Engineer: The target is a CHY-type domain-containing protein: MKNIHDTPVFGSLVDDKTRCSHYHGPSDIIAILFPCCQRFYPCYKCHEEHSDHPLLKWKKQAFDSKAILCGECGSTLTIHEYVSHSACPTCHASFNPGCKLHYPVYFEWPIETVEE

The starting nanobody is: QVQLVESGGGLVQAGGSLRLSCAASGRGIRIYTMGWFRQAPGKEREIVGAIDWVVGITYYADSVRGRVTISRDYAQNTVYLQMNSLKPEDTAVYYCAAVLTFRGGPPPPLGYKIYWGQGTQVTVSS

How does it sit?

Analyst: All structures and outcomes here are predictions, with no measured affinities behind them. With each chain numbered sequentially, binder T33, F37, V99 and I114 surround target L101, while CDR2 covers target P97 and CDR3 reaches target V83 and E112.

Engineer: What about binder mutations G35N and I57T? G35 grazes target L101, and I57 grazes target S94 and P97.

Analyst: They are predicted to diminish binding sharply, leaving no reliable pose. Asparagine may crowd position 35.

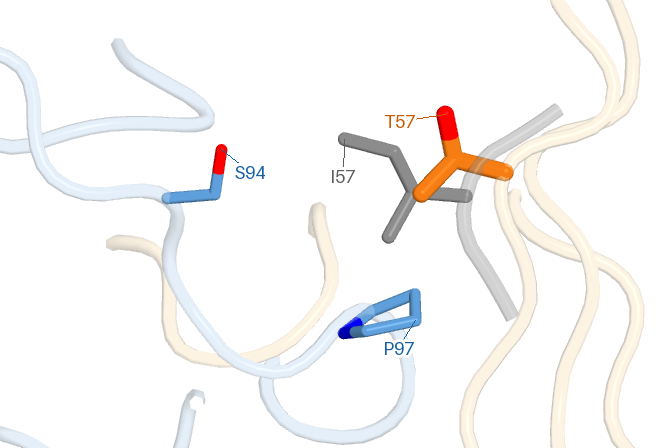
I57T overlaid on the parent pose near target S94 and P97, with the old side chain gray, the new orange and the target blue. Each close-up shows one of several predicted models, with close polar atoms joined by dashes; the text counts only contacts that most of the models share.

Engineer: And Y59R with I114L? Y59 rests on target N96 and P97, I114 on target L101 and P104.

Analyst: Predicted binding diminishes greatly. Without a trustworthy pose, neither mutation can be singled out.

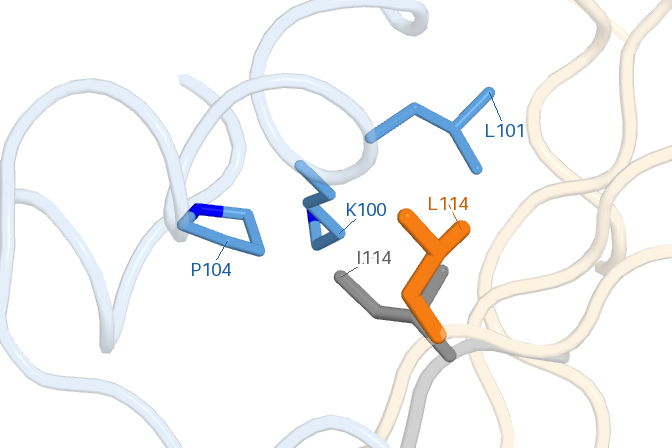
I114L overlaid near target K100, L101 and P104.

Engineer: Y112 lies against target K100, and K113 brushes target E112. What do Y112H and K113S do?

Analyst: This candidate is expected to diminish binding severely. Its placement is uncertain, so contacts offer no explanation.

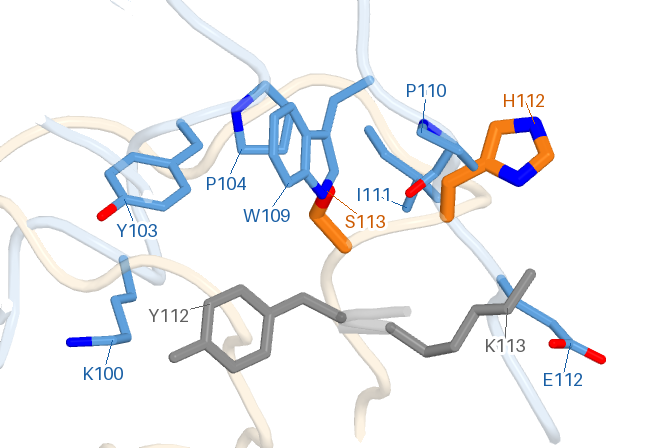
Y112H and K113S overlaid near target K100, W109 and E112.

Engineer: How about P109L and Y115K? P109 touches target V83 and S84, while Y115 meets target V114 and hydrogen-bonds to target E112.

Analyst: Modelled binding diminishes steeply, with no dependable pose. Losing proline's rigidity or tyrosine's packing could unsettle CDR3.

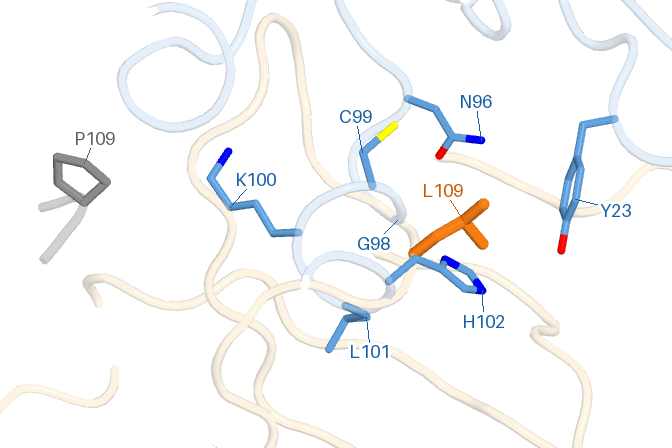
P109L overlaid near target N96, K100 and L101.

Engineer: And T33W with Y59K, where T33 contacts target L101 and Y59 covers target N96 and P97?

Analyst: The prediction is greatly diminished binding and no settled pose. Tryptophan may be too bulky at 33.

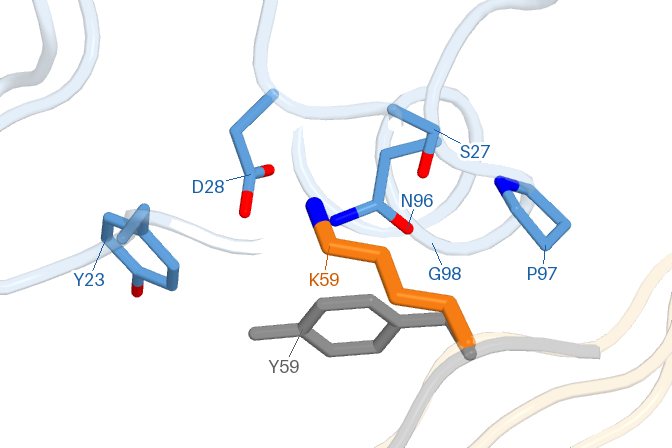
Y59K overlaid near target Y23, N96 and P97.

Engineer: What of P108I and Y112M? P108 has no lasting contact, and Y112 leans on target K100.

Analyst: Together they are predicted to boost binding, and this becomes the parent sequence. I108 meets target S84, M112 meets target W109, and binder K113 gains a salt bridge to target E112. Flexible, nonpolar methionine may suit the tryptophan ring, though either mutation could be responsible.

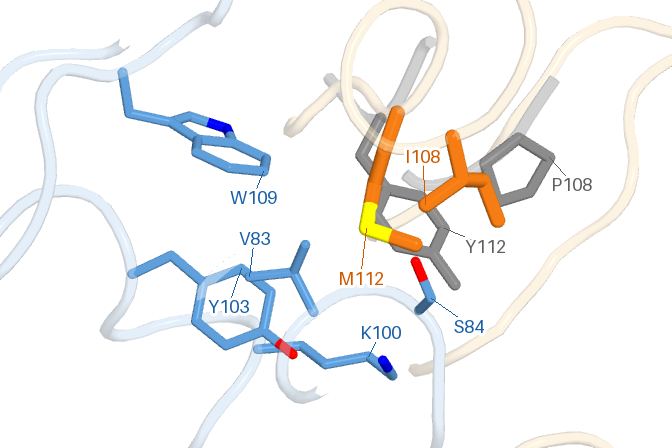
P108I and Y112M near target S84, K100 and W109.

Engineer: I57 skims target S94 and P97, and A98 skims target L101. What happens with I57L and A98L?

Analyst: Computed binding diminishes drastically, and no reliable pose emerges. Position 98 may lack room for leucine.

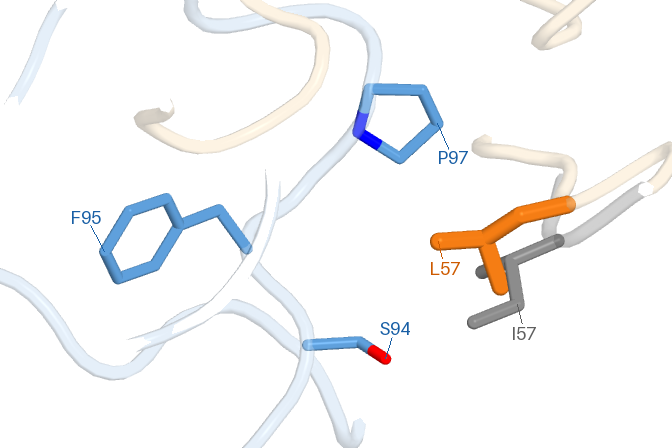
I57L overlaid near target S94, F95 and P97.

Engineer: And G35L with D52R? G35 just reaches target L101, and D52 just reaches target S86 and P97.

Analyst: They are predicted to diminish binding heavily, leaving the placement unresolved. Both add bulk where space may be tight.

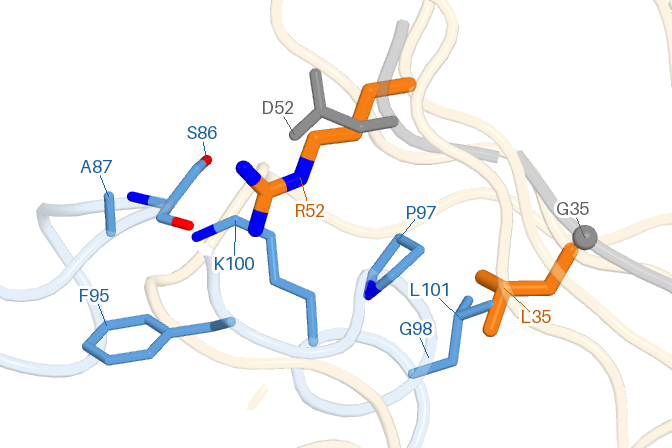
G35L and D52R overlaid near target S86, P97 and L101.

Engineer: Y59 now touches target Y23, N96 and P97, and I108 touches target S84. What about Y59V and I108T?

Analyst: Predicted binding diminishes. V59 keeps target N96 and P97 but loses Y23, and T108 has no steady partner. Reduced nonpolar contact is a plausible cause.

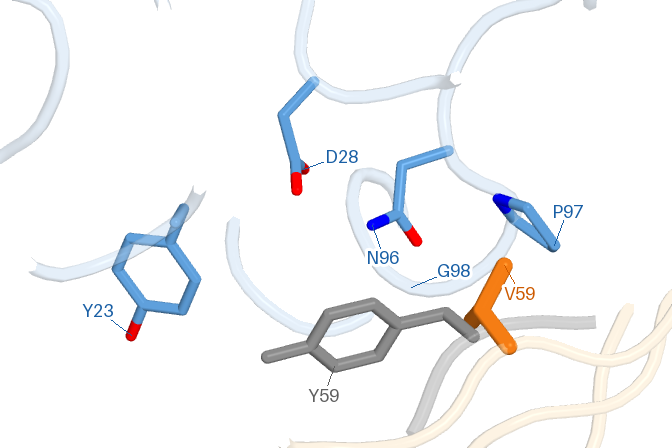
Y59V near target Y23, N96 and P97.

Engineer: How do G35N and Y59F fare, with G35 grazing target L101 and Y59 against target Y23, N96 and P97?

Analyst: Binding is expected to diminish sharply, with no credible pose. Every candidate enlarging position 35 shares this result, suggesting crowding, although each carries another mutation.

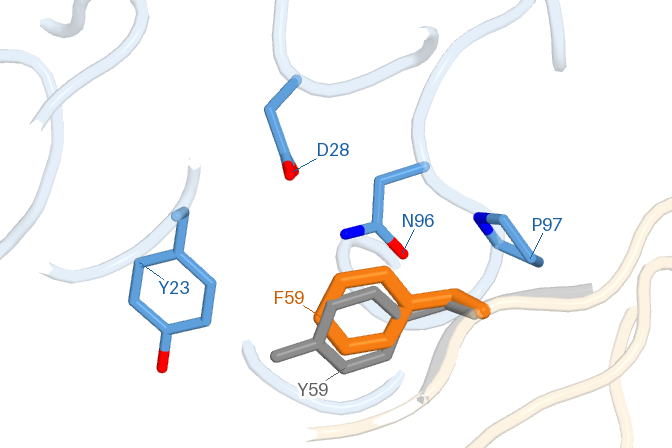
Y59F overlaid near target Y23, N96 and P97.

Engineer: And I57V with Y59R? I57 brushes target S94 and P97, beside those same Y59 contacts.

Analyst: Modelled binding is greatly diminished and the pose uncertain. A positive charge at 59 may suit this patch poorly.

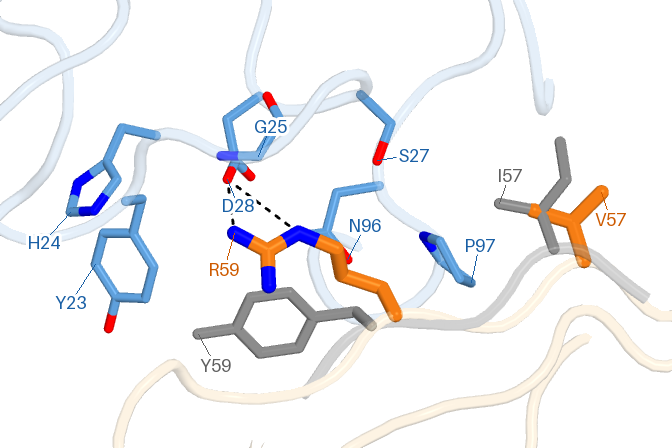
I57V and Y59R near target Y23, N96 and P97.

Engineer: What about Y59G with L110F? Y59 covers target Y23, N96 and P97, while L110 has no stable contact.

Analyst: This pair is predicted to boost binding and is carried forward. F110 settles against target I111, G59 only skims target N96 and P97, and binder I47 picks up target Y23. The new hydrophobic packing may outweigh the lost tyrosine.

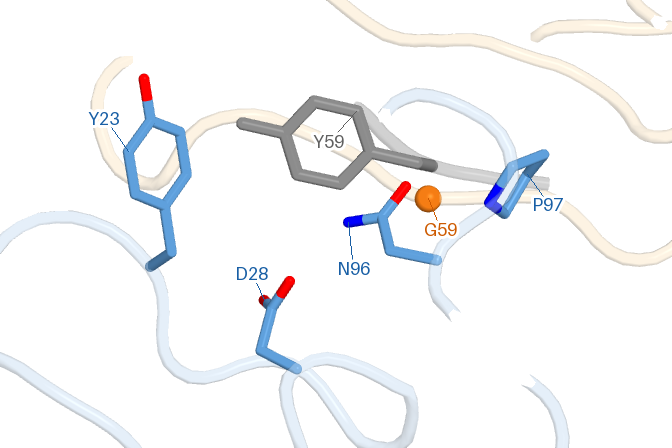
Y59G near target Y23, N96 and P97.

Engineer: T33 sits against target P97 and L101, and F110 against target I111. What do T33Y and F110L give?

Analyst: Strongly diminished binding is predicted. Y33 trades target L101 for K100, L110 merely grazes target I111 and T113, and binder V99 loses target K100 and L101. A large ring at 33 may displace its neighbours, and losing phenylalanine may also matter.

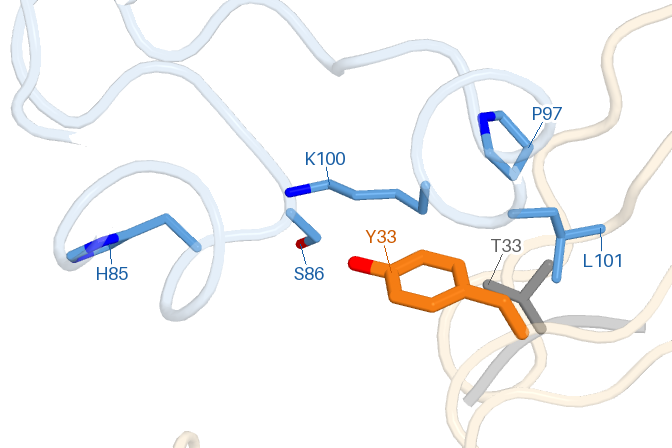
T33Y near target P97, K100 and L101.

Engineer: And G59Y with I114L? G59 lightly touches target N96 and P97, and I114 rests on target L101 and P104.

Analyst: They are predicted to boost binding greatly, giving a new parent sequence. Y59 again covers target Y23, N96 and P97. L114 keeps target L101 and P104, adds I111, and forms backbone-to-backbone hydrogen bonds with target P110 and E112. Leucine's branching may help the backbones align. However, I114L fares badly alongside Y59R in the starting design, so any benefit seems to depend on context.

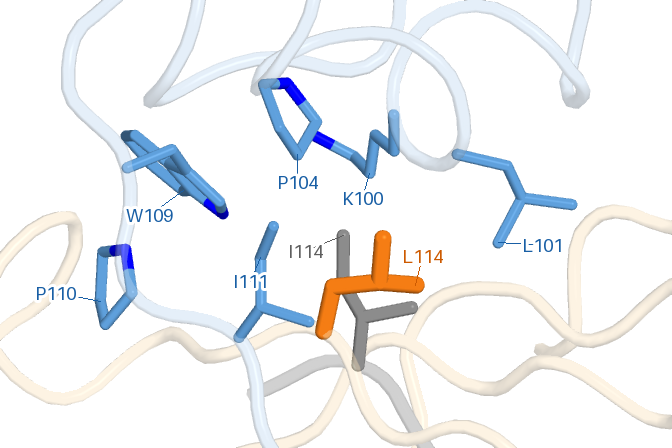
I114L near target L101, P104, P110 and I111.

Engineer: What about Y32R and L114Y? Y32 lies on target K100, and L114 has the contacts just described.

Analyst: Computed binding diminishes steeply. Y114 touches more, including target Y103 and W109, but R32 finds no steady partner. Binder K113 loses its salt bridge to target E112, and binder T33 its hydrogen bond to target P97's backbone. Those losses may outweigh the extra packing.

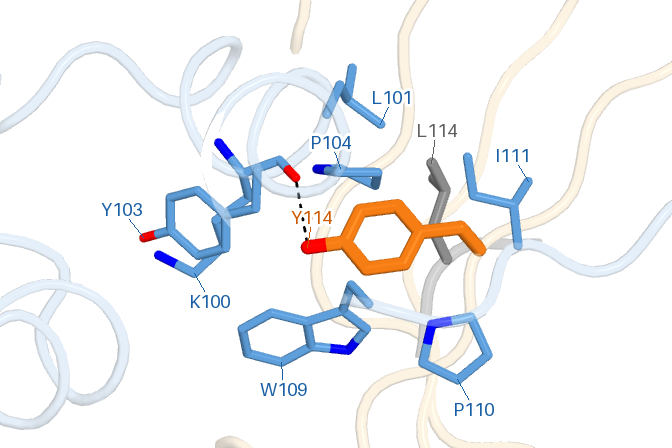
L114Y near target K100, Y103 and W109.

Engineer: Which candidate comes out best?

Analyst: The one carrying P108I, L110F, Y112M and I114L, with Y59 restored, is predicted to boost binding greatly over the start: QVQLVESGGGLVQAGGSLRLSCAASGRGIRIYTMGWFRQAPGKEREIVGAIDWVVGITYYADSVRGRVTISRDYAQNTVYLQMNSLKPEDTAVYYCAAVLTFRGGPPIPFGMKLYWGQGTQVTVSS

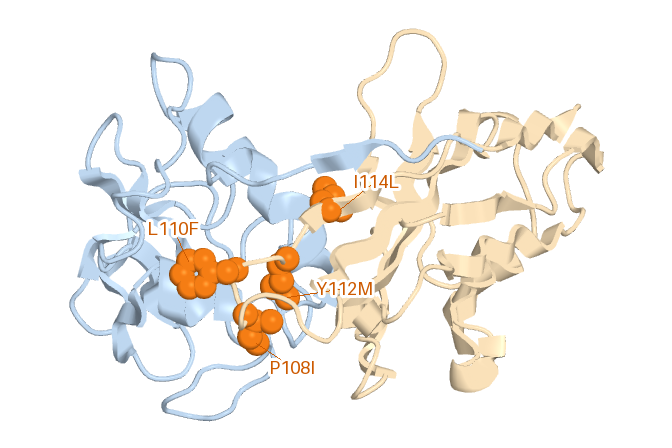
The final complex, with the target pale blue, the binder pale orange and side chains differing from the start as orange spheres.

Engineer: So what does this target want from a binder?

Analyst: The predictions favor nonpolar CDR3 side chains: L114 among target L101, P104 and I111, M112 on target W109, and P109 and F110 on target H80. Binder L114 and W116 pair backbones with the target around E112, which takes a salt bridge from binder K113. Binder F37 and a compact T33 flank target L101, while Y59 covers target Y23, N96 and P97, though glycine is tolerated there alongside F110.

They disfavor enlarging binder G35, large rings at 33, positive charge at 59, and extra packing that costs existing polar bonds. Because the mutations come in pairs, each single-position preference remains an inference.